User: How does this 82-residue minibinder sit on its target, a predicted HKD family nuclease from Pseudomonas?

Starting design: SPEVTPTFLGRTFTIRIDVLKRDGNRRLVRVDVEHKGRTYTQEITARRDPRSPEPVFIIYINGLKLEDGDSVDFRIRAILDD

Target: MRLISNQDASSNHLRQILTIVANAQRVVLVSGWIKHEGIDLLMSSLKAALERGASVTLFTNAEHTQEDSLTKLKSLNGLNHVIVPKSLIYLHTKLYYVEDNKGFKAIIGSANITKDALRKNEELSVYIEGALDCDEHQQLKAYLSHLDELERKVRGEIEIVRSNNI

Folding the sequences together gives this model.
Amino acid sequence: MRLISNQDASSNHLRQILTIVANAQRVVLVSGWIKHEGIDLLMSSLKAALERGASVTLFTNAEHTQEDSLTKLKSLNGLNHVIVPKSLIYLHTKLYYVEDNKGFKAIIGSANITKDALRKNEELSVYIEGALDCDEHQQLKAYLSHLDELERKVRGEIEIVRSNNI
Amino acid sequence: SPEVTPTFLGRTFTIRIDVLKRDGNRRLVRVDVEHKGRTYTQEITARRDPRSPEPVFIIYINGLKLEDGDSVDFRIRAILDD
């Protein structure tokens, strides 16, 4: 476990997030507040993840997901963008989670997906890594399962596996 | 073309999917979502679900804004021509 701050531009939140997303097989980003400039900073990395076949999920707060951000996110073809309305719950988590077949990495703290929070604001996060199913991973999986329940409440689930029965 | 008429949040939709291009574990699809006579069309890259033994592809419709200002979100699991 180590701390991440924005004090050094070569190791700020942006650099650490880009580093963990590289080569990830599963990416889950959670930020209640997003801005289009913050999305721009992550765009190439998220697009590359999708192009190599990684799953990419982004949870955002409906109150802080404006049209400019939605427009940019549409260019991330295949993205699972979950927009959580305040009527369900006020989403305020800041989590940058990745995994592959060997382990997980996570950044948890204060930084939303905004240009300032990723690069220069006074922000603090903890970095955690470990093997799959270690104690920290089990706790993170439990939280991710909670987020999956939020997704199920937001999305209409449609199955077209038997629609061609003629 | 496969067509379904789901109900979600008290609204009835007609959803149609046409495969435009096949590329390994990916499909480029055209998704038409119809609600109250208006059709919303998107081209989406669907990805094969690696956990399914059947050739199921997953399509996400994220924050589709309807004519009345409300938004809807779907996850579609479909067997597409494979």

Reply: Binder residues 73 to 79 form a strand that pairs, backbone to backbone, with target Gly156 to Ile160. Binder Pro2, Val4, Pro6, Ile17, Phe74 and Ile76 cover target Ile158 and Ile160, while binder Asn62 reaches target Leu79, His81 and Arg155. All structures and outcomes here are computed, and none is confirmed by experiment. Each mutant is compared with the template, the best binder so far.

User: What does p.Asn62Tyr/p.Asp73Leu do? Asn62 hydrogen-bonds to target Leu79, His81 and Arg155, and Asp73 pairs with target Gly156 beside Val154 and Arg155.

Reply: It is predicted to diminish binding sharply. No reliable pose emerges, so the new contacts are unknown. Tyrosine may be too large for asparagine's polar niche, though either mutation could be responsible.

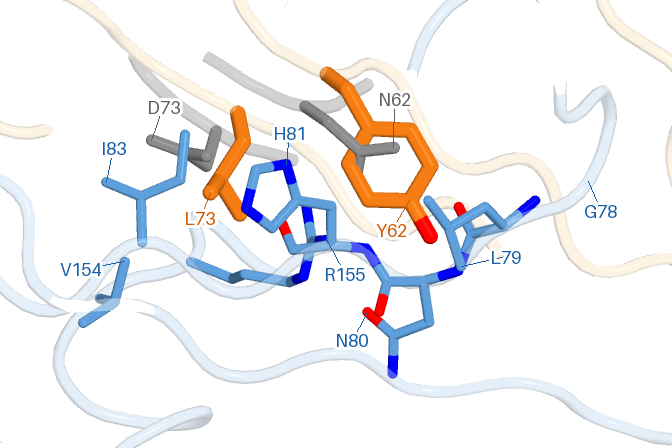
Mutant p.Asn62Tyr/p.Asp73Leu laid onto the template's pose near target His81 and Arg155, with old side chains gray, new ones orange and target residues blue. Dashes in these pictures mark polar contacts in a single prediction; a bond that most other predictions lack is treated as absent in the text.

User: And p.Asp73Ser/p.Ala78Leu? Asp73 rests against target Val154 and Arg155, and Ala78 only grazes target Ile160.

Reply: This pair is predicted to boost binding and becomes the template. Ser73 keeps the strand pairing and the contact with target Arg155, while Leu78 settles against target Ile160. A smaller residue at 73 or more hydrophobic cover at 78 could explain the gain.

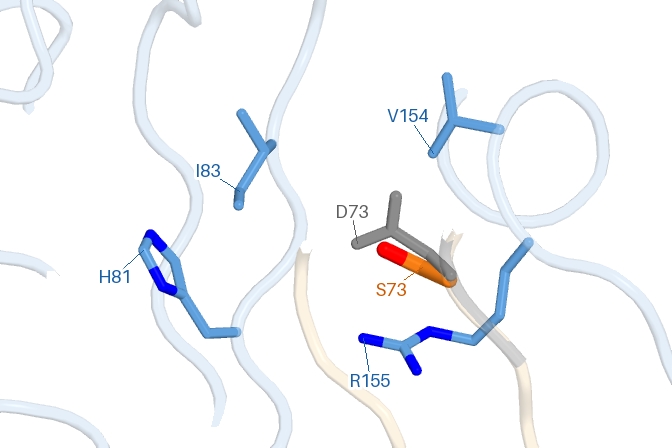
Mutation p.Asp73Ser beside target Val154 and Arg155.

User: What about p.Phe8Tyr/p.Ser73Trp? Phe8 lies over target Val154 to Gly156, and Ser73 meets target Arg155 and Gly156.

Reply: Predicted binding is greatly diminished. Tyr8 hydrogen-bonds to the backbone of target Val154, and Trp73 reaches target His81 and Ile83, but binder Tyr60 and Asp82 lose contacts. The bulky tryptophan may shift the fit.

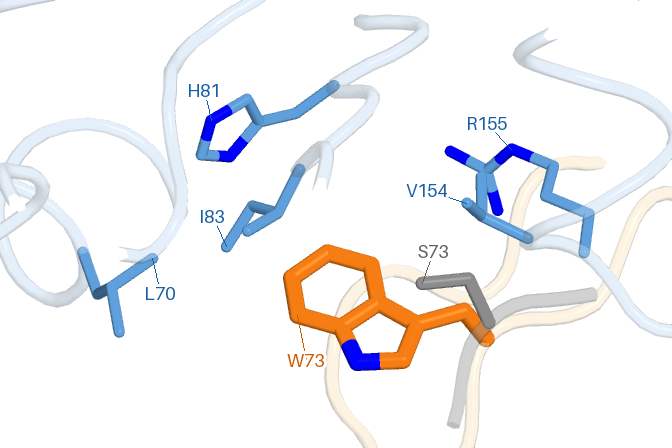
Mutation p.Ser73Trp near target His81 and Ile83.

User: How does p.Pro2Trp/p.Ile61Trp fare? Pro2 touches target Arg162, and Ile61's backbone hydrogen-bonds to target Arg155.

Reply: The mutations are predicted to diminish binding severely. Trp2 contacts target Ile160 and Arg162, but Trp61 loses the backbone bond, and binder Ile15 and Ile17 part from the target's isoleucines. Accommodating the large rings probably disturbs the surrounding packing.

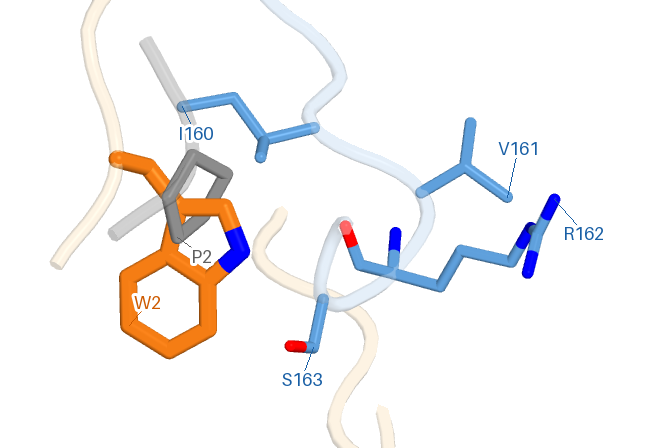
Mutation p.Pro2Trp beside target Ile160 and Arg162.

User: What happens with p.Leu9Arg/p.Gly63Asn? Leu9 has no lasting target contact, and Gly63 just brushes target Ile83.

Reply: A boost in binding is predicted, so both join the template. Asn63 now rests on target Ile83, while Arg9 finds no consistent partner in this model. Filling the space beside that isoleucine is a plausible cause, although neither mutation is isolated.

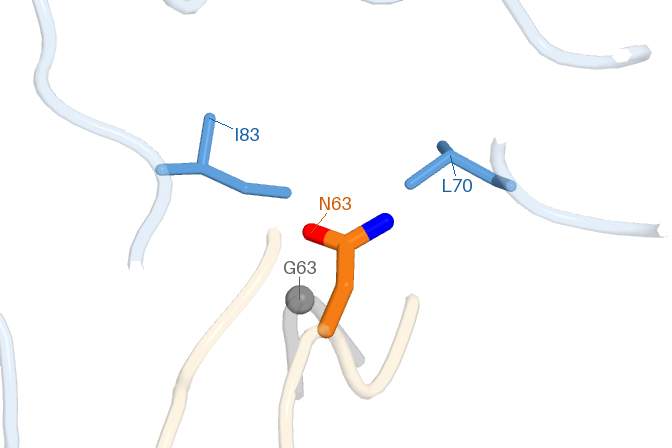
Mutation p.Gly63Asn with target Leu70 and Ile83.

User: And p.Phe8Val/p.Tyr60Ser? Phe8 covers target Arg155 and Gly156, and Tyr60 leans on target Asn80.

Reply: This is predicted to diminish binding greatly, and the binder cannot be placed with confidence. Removing both aromatic rings probably sacrifices packing that smaller side chains cannot replace.

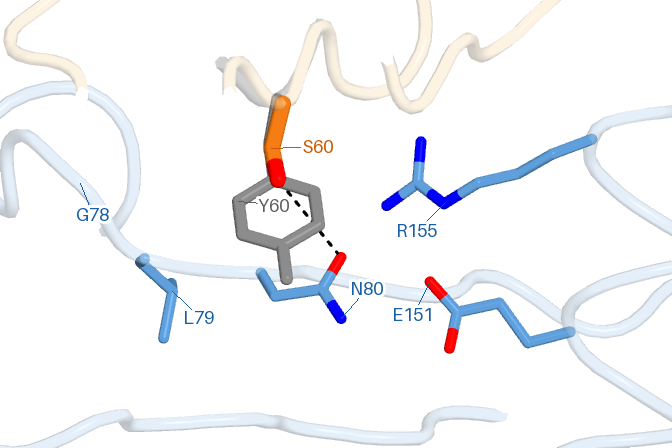
Mutation p.Tyr60Ser near target Asn80 and Arg155.

User: What does p.Arg75Lys/p.Ile79Phe do? Both positions pair with the target strand, Arg75 touching its Glu157 and Ile79 its Glu159 and Val161.

Reply: Predicted binding is essentially unchanged, and the template stays. Lys75 loses the side-chain contact, while Phe79 keeps isoleucine's partners. The backbone bonds survive, which may explain the tolerance.

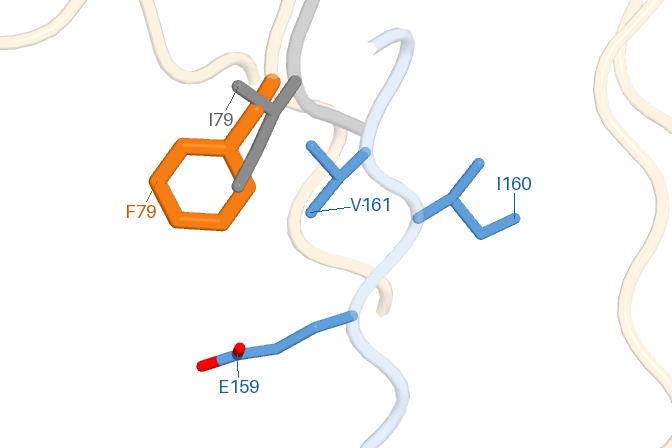
Mutation p.Ile79Phe beside target Glu159 and Val161.

User: How about p.Ile15Leu/p.Ser73Leu? Ile15 contacts target Ile158, and Ser73 sits against target Arg155.

Reply: Binding is predicted to diminish steeply. Leu15 keeps its partner and Leu73 adds target Val82, but binder Thr45 loses its backbone bond to target Asn77. Every mutant with a bulky residue at 73 fares poorly, suggesting limited room, though each carries another mutation.

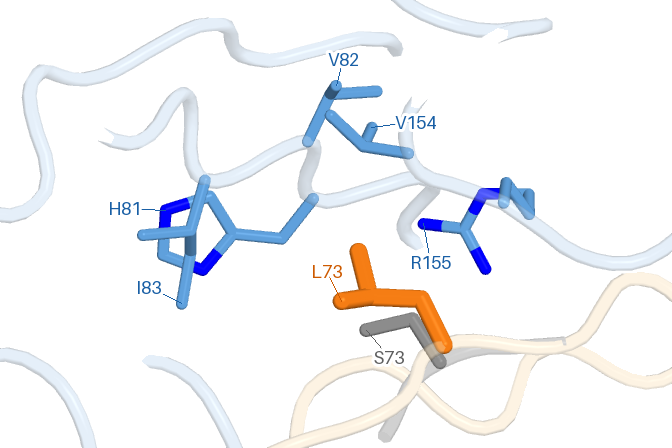
Mutation p.Ser73Leu near target Val82 and Arg155.

User: And p.Ile17Ser/p.Tyr60Leu? Ile17 lies against target Ile160, and Tyr60 against target Asn80.

Reply: Together they are predicted to diminish binding. Leu60 still meets target Asn80, but Ser17 scarcely reaches target Ile160. Thinner hydrophobic cover there, or the missing ring at 60, may be the cost.

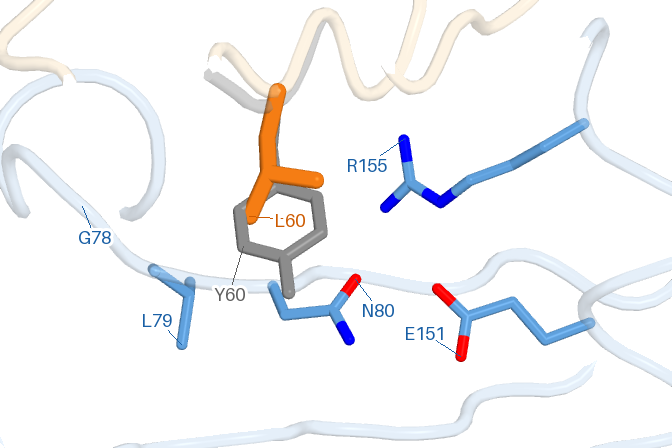
Mutation p.Tyr60Leu beside target Leu79 and Asn80.

User: What comes of p.Asn62Ser/p.Phe74Leu? Asn62 bonds to target Leu79, His81 and Arg155, and Phe74 covers target Gly156 and Ile158.

Reply: The prediction is for strongly diminished binding. Ser62 gains a backbone bond to target Lys74 but loses the bond to target Leu79, while binder Leu74 retains phenylalanine's partners. Serine may be too short to span the site, and leucine may pack less fully.

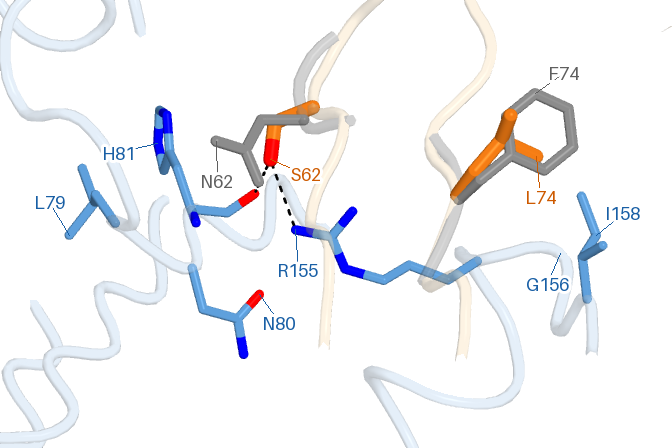
Mutant p.Asn62Ser/p.Phe74Leu with target Leu79, His81, Arg155 and Ile158.

User: What about p.Arg26Trp/p.Ile76Val? Arg26 hydrogen-bonds to the backbone of target Glu51, and Ile76 touches target Ile158 and Ile160.

Reply: It is predicted to diminish binding drastically. Without a dependable pose, contacts cannot explain why. Losing arginine's polar reach and trimming the hydrophobic patch are both candidates.

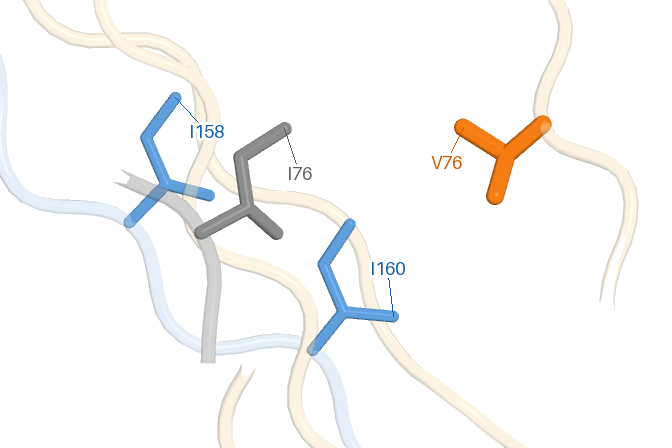
Mutation p.Ile76Val laid onto the template's pose beside target Ile158 and Ile160.

User: And p.Pro2Gln/p.Asn62Thr? Pro2 meets target Ile160 and Arg162, while Asn62 links target Leu79, His81 and Arg155.

Reply: Modelled binding diminishes sharply. Gln2 keeps proline's contacts, but Thr62 merely rests on target His81 and Ile83, without asparagine's hydrogen bonds. Binder Ile61 and Phe74 also lose their backbone bonds to target Arg155, suggesting that Asn62 organizes this network.

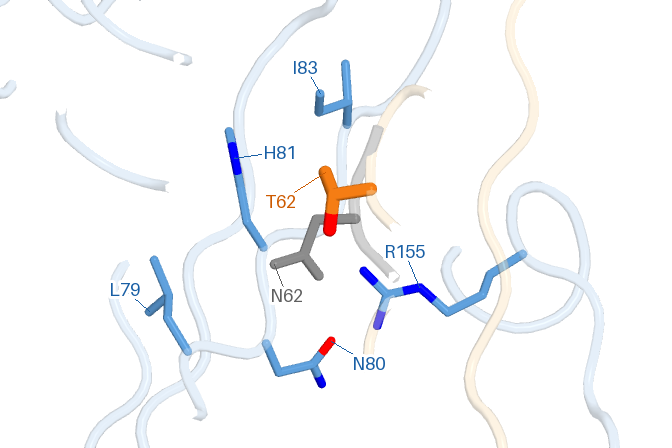
Mutation p.Asn62Thr among target His81, Ile83 and Arg155.

User: How does p.Arg26Asn/p.Tyr60Leu do? Arg26 reaches the backbone of target Glu51, and Tyr60 touches target Asn80.

Reply: It is predicted to diminish binding greatly. Leu60 keeps its contact, but Asn26 has no stable partner. The drop exceeds that of the other Leu60 mutant, hinting that arginine's length or charge matters.

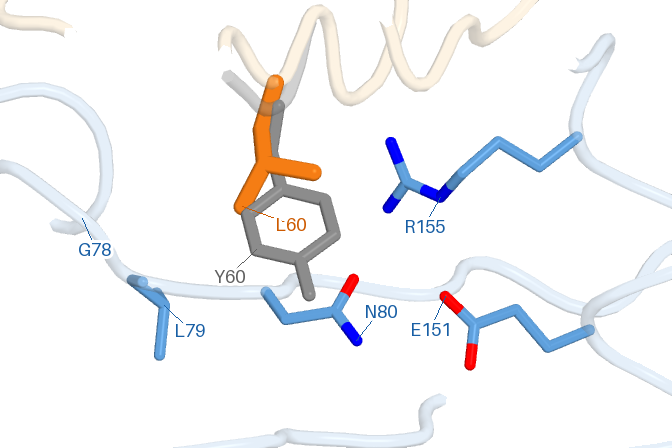
Mutation p.Tyr60Leu near target Gly78, Leu79 and Asn80.

User: What does p.Val4Leu/p.Arg77Thr do? Val4 touches target Ile160, and Arg77, in the paired strand, forms a salt bridge with target Glu159.

Reply: Diminished binding is predicted. Leu4 keeps its partner and Thr77 preserves the pairing, but the salt bridge disappears. That lost attraction is a likely cause, though the larger leucine may contribute.

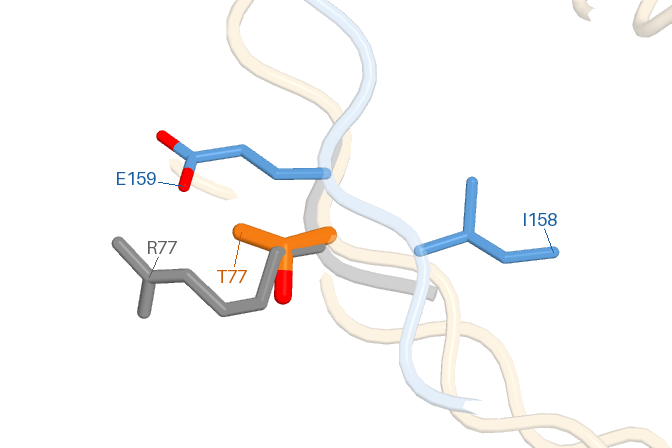
Mutation p.Arg77Thr beside target Ile158 and Glu159.

User: And p.Arg75Glu/p.Ile79Tyr? Arg75 lies along target Glu157, and Ile79 contacts target Glu159 and Val161.

Reply: This combination is predicted to diminish binding. Tyr79 keeps the same contacts, while Glu75 brings negative charge close to target Glu151. Since lysine and phenylalanine are tolerated at these positions, repulsion seems the likelier explanation.

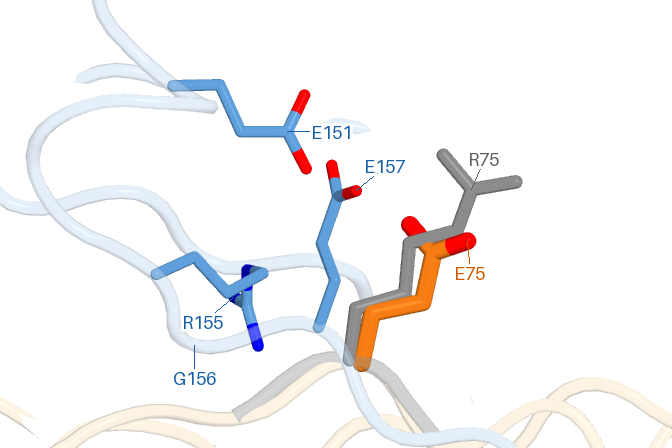
Mutation p.Arg75Glu near target Glu151, Arg155 and Glu157.

User: What about p.Arg51Asp/p.Leu78Ala? Arg51 makes no persistent target contact, and Leu78 rests on target Ile160.

Reply: The pair is predicted to boost binding and becomes the template. Asp51 also lacks a partner, Ala78 only skims target Ile160, and nearby contacts are lost, although binder Thr45 gains packing against target Asn77. The contacts do not readily explain the gain, but leucine at 78 appears dispensable.

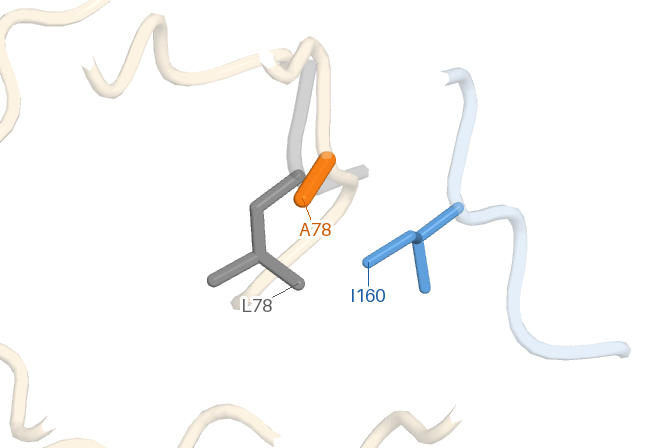
Mutation p.Leu78Ala beside target Ile160.

User: Which design is best overall?

Reply: It is this latest template: SPEVTPTFRGRTFTIRIDVLKRDGNRRLVRVDVEHKGRTYTQEITARRDPDSPEPVFIIYINNLKLEDGDSVSFRIRAILDD

It carries p.Leu9Arg/p.Arg51Asp/p.Gly63Asn/p.Asp73Ser, with position 78 back to alanine. Together these are predicted to boost binding greatly over the start. The interface is confidently modelled, and binder Arg9 now hydrogen-bonds to the backbone of target Lys153.

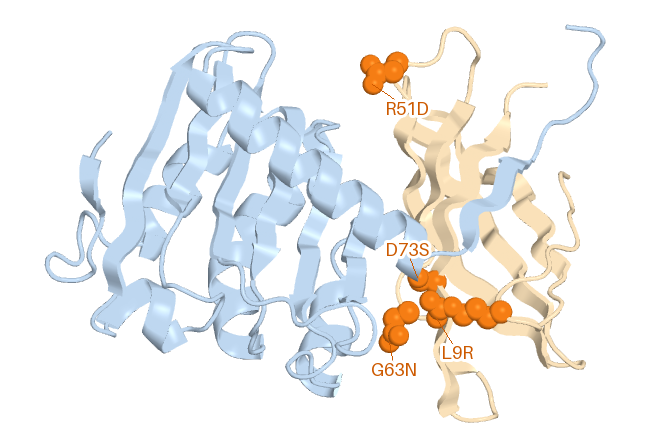
The final complex, with the target pale blue, the binder pale orange and side chains that differ from the start as orange spheres.

User: So what does this target want from a binder?

Reply: The predictions favor a binder strand paired with target Gly156 to Ile160, with hydrophobic binder residues such as Ile17, Phe74 and Ile76 covering target Ile158 and Ile160. Alongside it, they favor asparagine at binder position 62, linking target Leu79, His81 and Arg155.

Because the mutations come in pairs, individual preferences are inferences. On the binder, these point to a small residue at 73, asparagine at 63, aromatic rings at 8 and 60, and positive side chains at 26, 75 and 77 facing the target's glutamates, while 79 tolerates phenylalanine. The predictions argue against bulk at 61 or 73, negative charge at 75, thinning the hydrophobic patch and replacing Asn62.